The surface of bacterial arsenite methyltransferase covered by this binder ran from a group of loops rich in aromatic residues, across a hydrophobic patch, to a helix bearing several charged side chains. The binder was a helical miniprotein of 78 residues. All structures and effects described here were computed, with each predicted complex assessed at its interface, and none was measured.

Target sequence: MAGFFNPEDIIKELELREDMSAAEFGSGAGIFAILLAKKLRLGKVYGLDIQEEKLSSLKNRAALEKVLNIETILCDLEAVKGSALPNNSIDVILICNVLFQAENKSAIIIEAKRVVKPGGQVLIIDWKDGASFGPKEGKISPEQVKKIAMEAGLTLKKEIDAGSYHYGLLFTE

Starting binder sequence: GEEEEEEIAERLRRVAERWREIRESKNEEAEAKFLAELAEAVGVDLMEVWEMLWDLARGFYELLSPRTRRALARMAVR

Predicted structure:
């Protein structure tokens, strides 16, 4: 896909069952959280963000779209056990456009590894180096993300098409 | 007032239409420029602007603050 990715196409790259749990690390206004919650009708989605305003936006979006299975968590993902989620508790973790703005990028990936269930999925999407669009500072290369994730114990399953400005890396635990 | 709100809503529809045209053209330079200009006009990051456009394309204007709606609407006049 050219240009900015389509969130629905991104979600299709995940192996989802209706009873799974999911977490979006750095949910923002919650586009992915909403899409996941609609697929996981019998499960639950956690939207995690350090900014209360972002979580309020997610709650408003969920209410407007009549989505009932989202829980928000105000937290610092760079802190040790920063998500407040239990070990091995989440089937699918999505981290989109978070690492570029984080100081301790590895802490966020390590937290995802701690929280994801055995056999679960971690999808990381962030800005490409050299793209014609995106932040000017803070980017992390897909090679560095792979290194951190694999050292934490995740296995790269595939690289996904996340448009012209982003890379996408799907890991399994 | 009510007339001003209707004019703002019409301008927001034009912003969403412009976004759709840019995406359909597959002109990445135009897309990048459009997103960057909107991000600066509203004072938010690039992902937030993209989320606002996704909401506007679906007609969910109420997800944006009145200040944000006015800032985006000013971009439609240009």
């Amino acid at each position: 896909m050219a240009g900015f990715f389509n969130p629905e196409d991104i979600i299709k790259e995940l192996e989802l069952r209706e009873d799974m749990s999911a977490a979006e690390f750095g949910s923002g206004a919650g586009i992915f959280a909403i899409l996941l919650a609609k697929k996981l009708r019998l499960g639950k989605v956690y939207g995690l963000d350090i900014q209360e305003e972002k979580l309020s936006s997610l709650k408003n979006r969920a209410a407007l779209e009549k989505v009932l299975n989202i829980e928000t968590i105000l937290c610092d993902l760079e802190a040790v056990k920063g998500s407040a989620l239990p070990n091995n508790s989440i089937d699918v973790i999505l981290i989109c456009n978070v690492l570029f703005q984080a100081e301790n990028k590895s802490a966020i990936i390590i937290e995802a590894k701690r929280v994801v269930k055995p056999g679960g999925q971690v999808l990381i999407i962030d800005w490409k180096d050299g793209a014609s669009f995106g932040p000017k500072e803070g980017k992390i290369s897909p090679e560095q993300v792979k290194k951190i994730a694999m050292e934490a114990g995740l296995t790269l399953k595939k690289e996904i098409d996340a448009g012209s400005y982003h890379y996408g890396l799907l890991f399994t635990e | 007032g009510e007339e001003e709100e209707e004019e703002i809503a019409e301008r927001l529809r034009r912003v969403a239409e412009r976004w759709r045209e840019i995406r359909e053209s597959k002109n990445e330079e135009a897309e990048a420029k459009f997103l960057a200009e909107l991000a600066e006009a509203v004072g938010v990051d690039l992902m937030e602007v993209w989320e606002m456009l996704w909401d506007l394309a679906r007609g969910f204007y109420e997800l944006l603050s009145p200040r944000t709606r006015r800032a985006l609407a000013r971009m439609a006049v240009r």

At the outset, the binder's second helix lay against target Phe4, Phe133 and Tyr165. Its third helix crossed target Ile31, and the following loop rested on target Leu64. This design served as the first lead, and each variant was made by substitution in the current lead and compared with it.

With p.Ser65Pro, predicted binding was essentially unchanged. Neither serine nor proline at this binder loop position made a lasting contact with the target, which probably explains the indifference. The starting design remained the current lead.

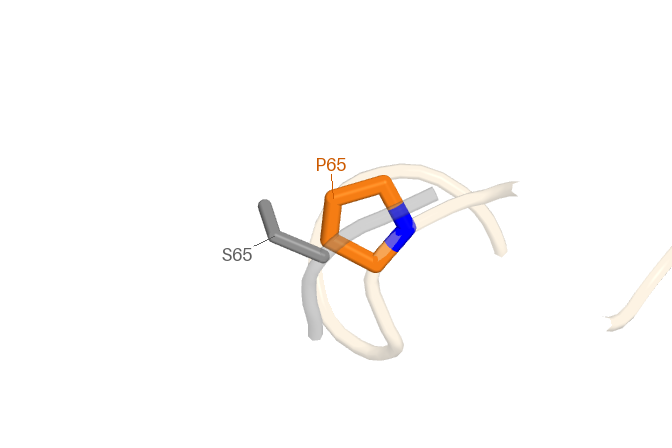
The p.Ser65Pro site, with the old side chain gray and the new one orange; target residues, blue in close-ups, were too distant to be drawn. In every panel, a dashed line is a polar contact in that particular model; only those that persist from model to model count as bonds in the text.

The substitution p.Met47Tyr, in the third helix, was predicted to improve binding. Methionine had only grazed target Phe4 and Asn97, whereas tyrosine packed against both. Nearby, binder Glu51 gained a hydrogen bond to the backbone of target Ala29. The broad, rigid ring probably filled space that the flexible methionine had left open. Tyr47 was carried forward.

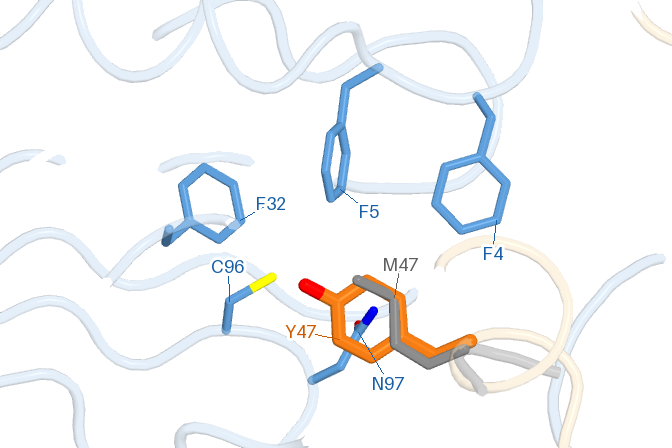
The p.Met47Tyr site beside target Phe4, Phe5, Phe32, Cys96 and Asn97.

Predicted affinity decreased with p.Glu31Asp, in the second helix. Glutamate had hydrogen-bonded to target Tyr165 and to the backbone of target Phe4, while aspartate merely brushed target Gly3 and Phe4. Because the charge was conserved, the likely cause was reach: a side chain shorter by one methylene group could not bridge both partners.

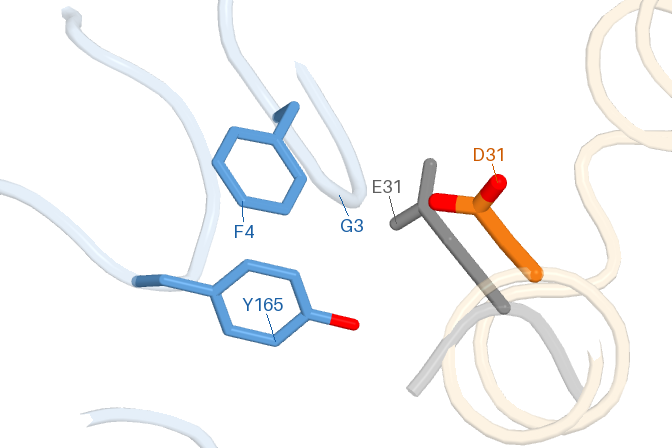
The p.Glu31Asp site with target Gly3, Phe4 and Tyr165.

For the loop substitution p.Leu63Tyr, the predicted effect was negative. Leucine had rested on target Asn60, Arg61 and Leu64. Tyrosine gave up Asn60 and formed a hydrogen bond to target Glu65, but binder Phe60 lost its packing against target Leu64 and Glu65. The new bond apparently did not repay the disturbance to a neighbour.

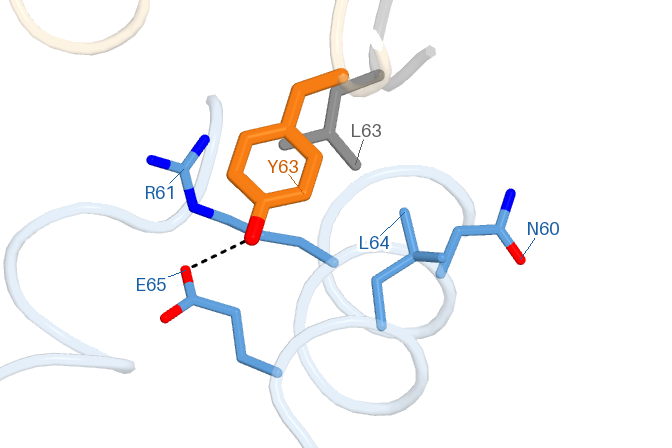
The p.Leu63Tyr site with target Asn60, Arg61, Leu64 and Glu65.

Predicted binding was improved by p.Trp54Tyr, in the third helix. Tyrosine preserved the packing of tryptophan against target Pro7 and Ile31 and added a hydrogen bond to target Glu8. Binder Arg23 also engaged target Phe4. A phenol plausibly suited this boundary, offering a ring to the hydrophobic patch and a hydroxyl to the adjacent carboxylate. This variant, carrying Tyr47 and Tyr54, became the current lead.

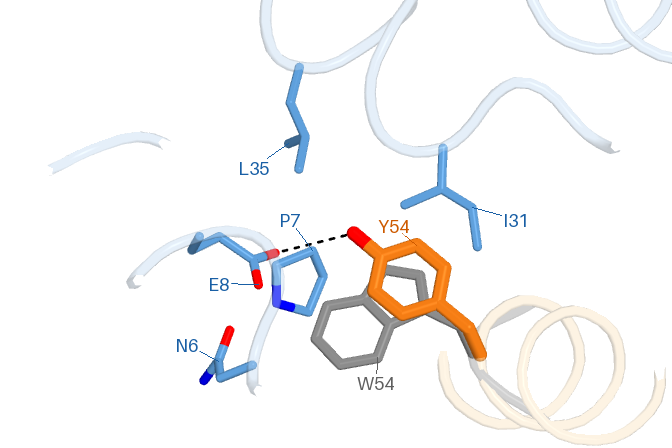
The p.Trp54Tyr site among target Pro7, Glu8, Ile31 and Leu35.

The substitution p.Glu31His was predicted to impair binding severely. Histidine made neither of the glutamate's hydrogen bonds and only skimmed target Ala2, Gly3 and Tyr165. Binder Arg23 also lost its hold on target Phe4. Together with the aspartate result, this suggested that the position needed a carboxylate presented at the length of glutamate.

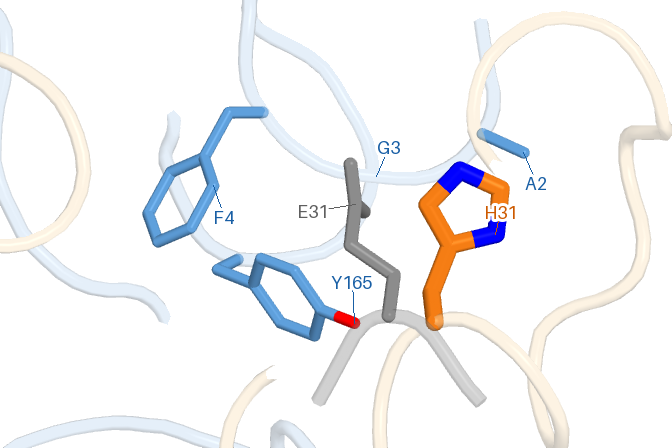
The p.Glu31His site with target Ala2, Gly3, Phe4 and Tyr165.

Combining p.Glu51Leu, p.Tyr54Leu and p.Phe60Asn reduced predicted binding. Binder Leu51 lost the glutamate's contacts with target Ala29 and Ile31. Binder Leu54 still packed against target Pro7 and Ile31 but had no hydroxyl for Glu8. Binder Asn60 gained a hydrogen bond to target Glu65, yet this and other new contacts evidently did not compensate. The cost could not be assigned to any one substitution.

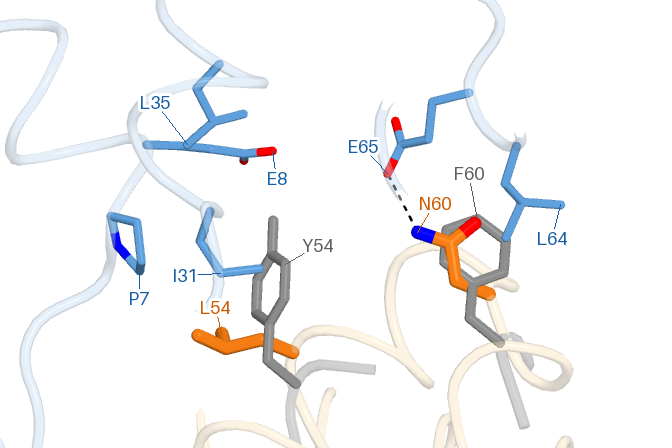
The p.Tyr54Leu and p.Phe60Asn sites with target Pro7, Glu8, Ile31, Leu64 and Glu65.

With p.Ala32Leu, p.Glu51Ala and p.Glu62Asn together, predicted affinity decreased sharply. Binder Leu32 lay against target Ser132 and Tyr165 instead of Phe133. Binder Ala51 could not hydrogen-bond to the backbone of target Ala29, and binder Asn62 scarcely reached target Leu64. Contacts had thus changed along the whole interface, and any of these changes may have contributed.

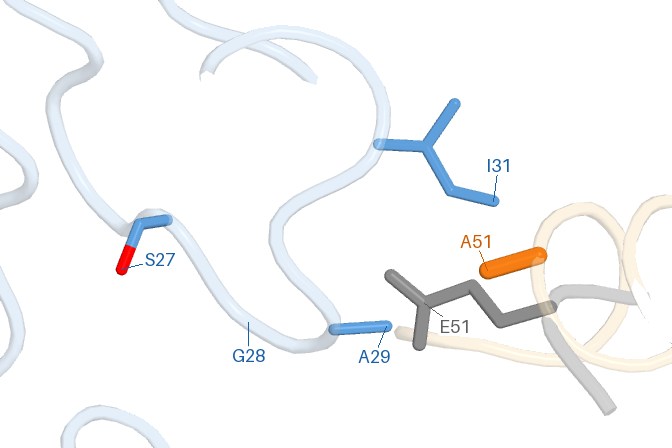
The p.Glu51Ala site with target Ser27, Gly28, Ala29 and Ile31.

The predicted effect of p.Leu46Phe, in the third helix, was strongly negative. Leucine had fitted against target Trp127, Phe133 and Gly134; phenylalanine exchanged Trp127 for Pro135. Binder Ala32 also lost its contact with target Phe133. Hydrophobicity alone was therefore insufficient, and the larger, flat ring probably fitted this site less well than a branched aliphatic chain.

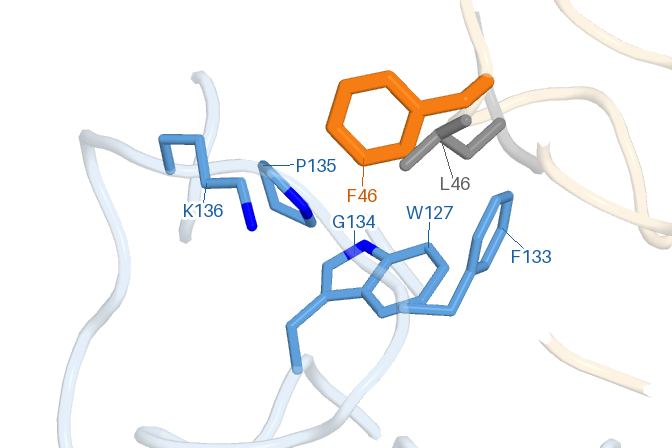
The p.Leu46Phe site with target Trp127, Phe133, Gly134 and Pro135.

A variant carrying p.Trp50Tyr, p.Tyr54Val and p.Phe60Asn showed greatly reduced predicted binding. Neither binder Tyr50 nor binder Val54 covered target Pro7 as their predecessors had, and the hydrogen bond to target Glu8 disappeared. Binder Asn60 made only glancing contact with target Leu64. Shrinking three aromatic side chains at once probably left hydrophobic surface poorly covered, although their separate contributions were unresolved.

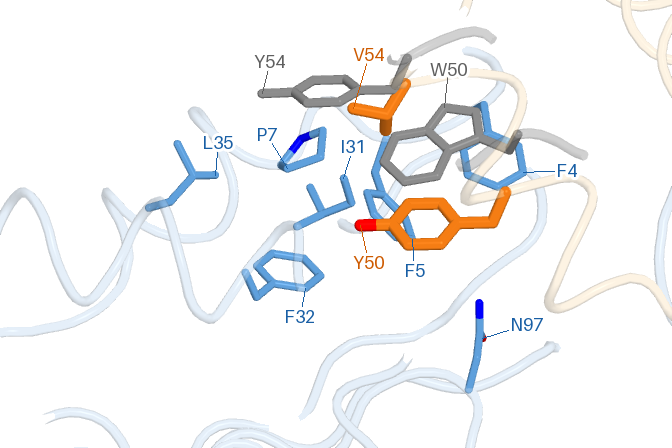
The p.Trp50Tyr and p.Tyr54Val sites with target Phe4, Phe5, Pro7, Ile31 and Phe32.

The third-helix substitution p.Arg58His was predicted to impair binding. Arginine had formed a salt bridge with target Glu65 while lying near the positive charges of target Lys38 and Arg61. Histidine escaped that repulsion but forfeited the bridge, and only grazed target Glu8. The bridge may have outweighed the repulsion, though packing was also lost elsewhere, including that of binder Tyr47 against target Phe4.

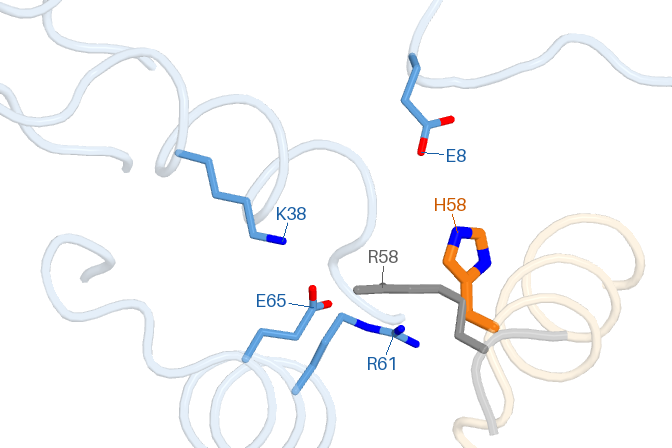
The p.Arg58His site with target Glu8, Lys38, Arg61 and Glu65.

Predicted affinity decreased markedly when p.Glu28Arg, p.Glu31Asp and p.Arg58Ala were combined. Binder Arg28 lost the hydrogen bonds that glutamate had made with target Ser164 and Tyr165. Binder Asp31 bonded to target Tyr165 this time, but again made no bond to the backbone of target Phe4. Binder Ala58 offered nothing to target Glu65. Each substitution removed a polar interaction, so the loss may have been cumulative.

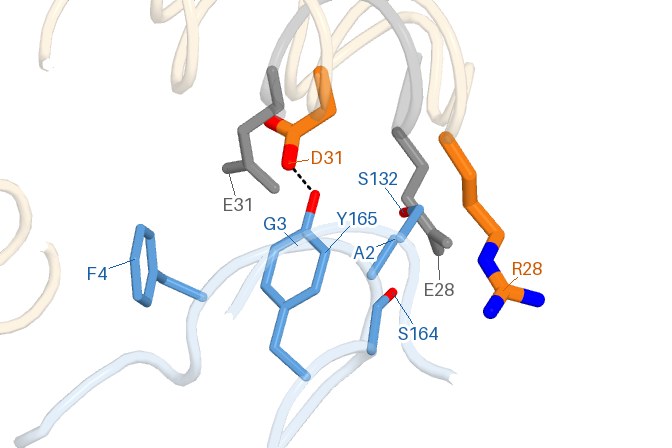
The p.Glu28Arg and p.Glu31Asp sites with target Gly3, Phe4, Ser164 and Tyr165.

Together, p.Arg23Leu, p.Asp55Lys and p.Leu63Val had a strongly negative predicted effect. The binder could not be placed reliably on the target, so no new contacts could be read. In the current lead, binder Arg23 had bonded to the backbone of target Phe4, and binder Asp55 had paired with target Arg61. Reversing the charge opposite that arginine was a plausible but unproven cause.

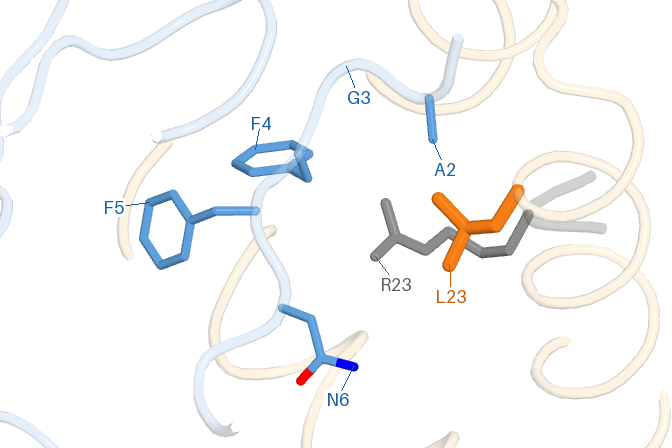
The p.Arg23Leu site with target Ala2, Gly3, Phe4, Phe5 and Asn6.

With p.Ala32Lys, p.Leu63Val and p.Ser65Pro together, predicted affinity increased. Binder Lys32 kept the alanine's contact with target Phe133 and added target Tyr165, perhaps by laying its methylene chain along the rings. Binder Val63 retained only target Arg61, against which binder Asp55 now also packed, and binder Pro65 lightly touched target Glu53. Proline alone had been neutral in the starting design, but no variant isolated the other two. All three substitutions entered the current lead.

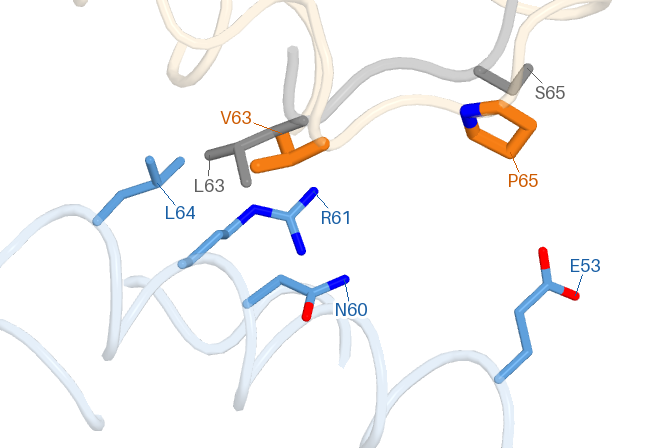
The p.Leu63Val and p.Ser65Pro sites with target Glu53, Asn60, Arg61 and Leu64.

The combination of p.Arg23Lys, p.Glu31Arg and p.Tyr47Trp greatly reduced predicted binding. Binder Lys23 and Arg31 both failed to bond to the backbone of target Phe4. Binder Trp47 left the tyrosine's site at target Phe4, Cys96 and Asn97 for target Phe100, Trp127 and Pro135. All three changes loosened the grip on target Phe4, a likely shared reason for the decline.

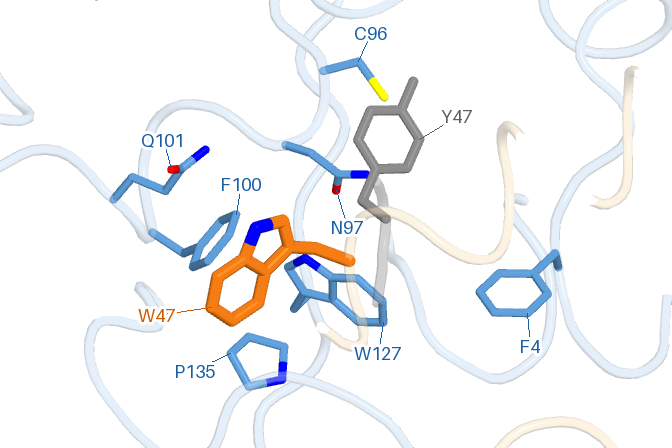
The p.Tyr47Trp site with target Phe4, Cys96, Asn97, Phe100, Trp127 and Pro135.

Introducing p.Leu35Trp, p.Arg58Asp and p.Val63Asp was predicted to impair binding severely. Binder Trp35 kept the leucine's partners and added target Tyr165, but the binder shifted on the surface, and its Arg23 and Glu31 lost hydrogen bonds. Binder Asp58 could not pair with target Glu65, and binder Asp63 met target Ser57 rather than Arg61. Added bulk and altered charge may both have driven the displacement.

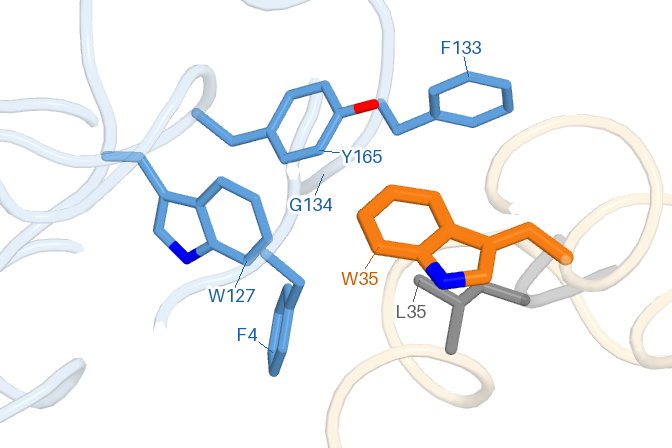
The p.Leu35Trp site with target Phe4, Trp127, Phe133 and Tyr165.

For p.Leu35Asp, p.Glu51Ile and p.Arg58Lys, predicted affinity decreased steeply. No dependable arrangement of the complex emerged, leaving only the former contacts as a guide. Aspartate would have put a charge where leucine had met target Phe4 and Phe133, and the isoleucine side chain could not have bonded to the backbone of target Ala29. Either might have mattered, as might the shorter lysine.

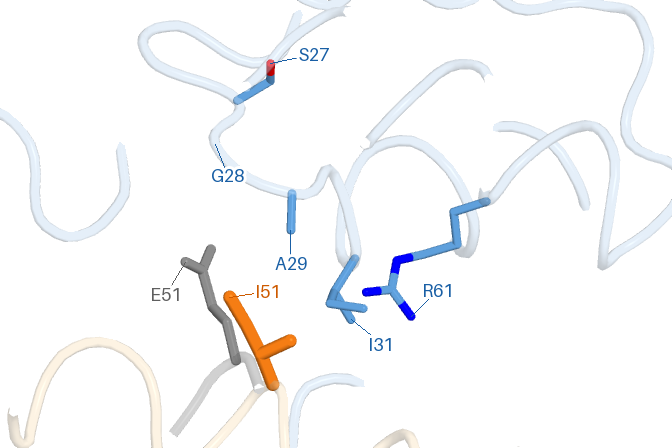
The p.Glu51Ile site with target Ser27, Gly28, Ala29, Ile31 and Arg61.

The best design overall carried p.Ala32Lys, p.Met47Tyr, p.Trp54Tyr, p.Leu63Val and p.Ser65Pro. Its predicted binding was greatly improved over the start, and its interface was modelled with confidence.

Final binder sequence: GEEEEEEIAERLRRVAERWREIRESKNEEAEKKFLAELAEAVGVDLYEVWEMLYDLARGFYEVLPPRTRRALARMAVR

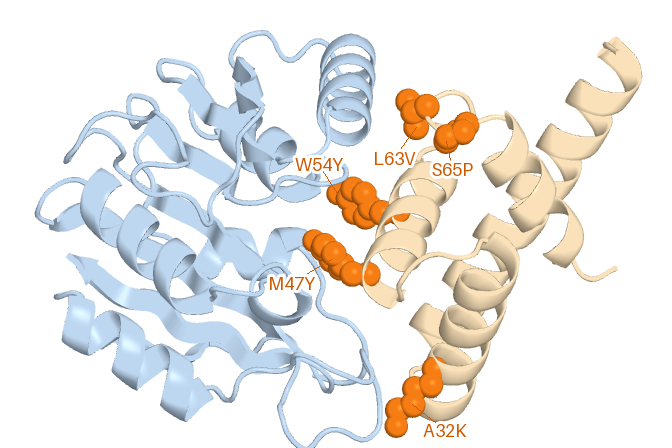
The final complex, with the target pale blue, the binder pale orange and the side chains that differed from the start as orange spheres.

The predictions favored a binder that enclosed target Phe4 and covered the neighbouring hydrophobic surface. Single substitutions gave the clearest evidence, supporting four binder residues: Glu31 to bridge the target's Phe4 backbone and Tyr165, Leu46 to fit against target Trp127 and Phe133, Tyr47 to pack against target Phe4 and Asn97, and Tyr54 to cover target Pro7 and Ile31 while bonding to Glu8. Combined variants suggested, less firmly, keeping binder Leu35 and Trp50 for packing, binder Arg23, Glu28 and Glu51 for hydrogen bonds to the target backbone, and binder Lys32 beside the target's aromatic loops.

Along the target's charged helix, the predictions favored complementary charges, with binder Glu48, Asp55 and Arg58 facing target Lys54, Arg61 and Glu65, although only Arg58 was tested alone. They disfavored shortening or replacing binder Glu31, placing aromatic rings at binder positions 46 and 63, and combinations that stripped out polar partners or reversed charges. New contacts tended to help predicted binding when the surrounding network of packing and hydrogen bonds remained largely intact.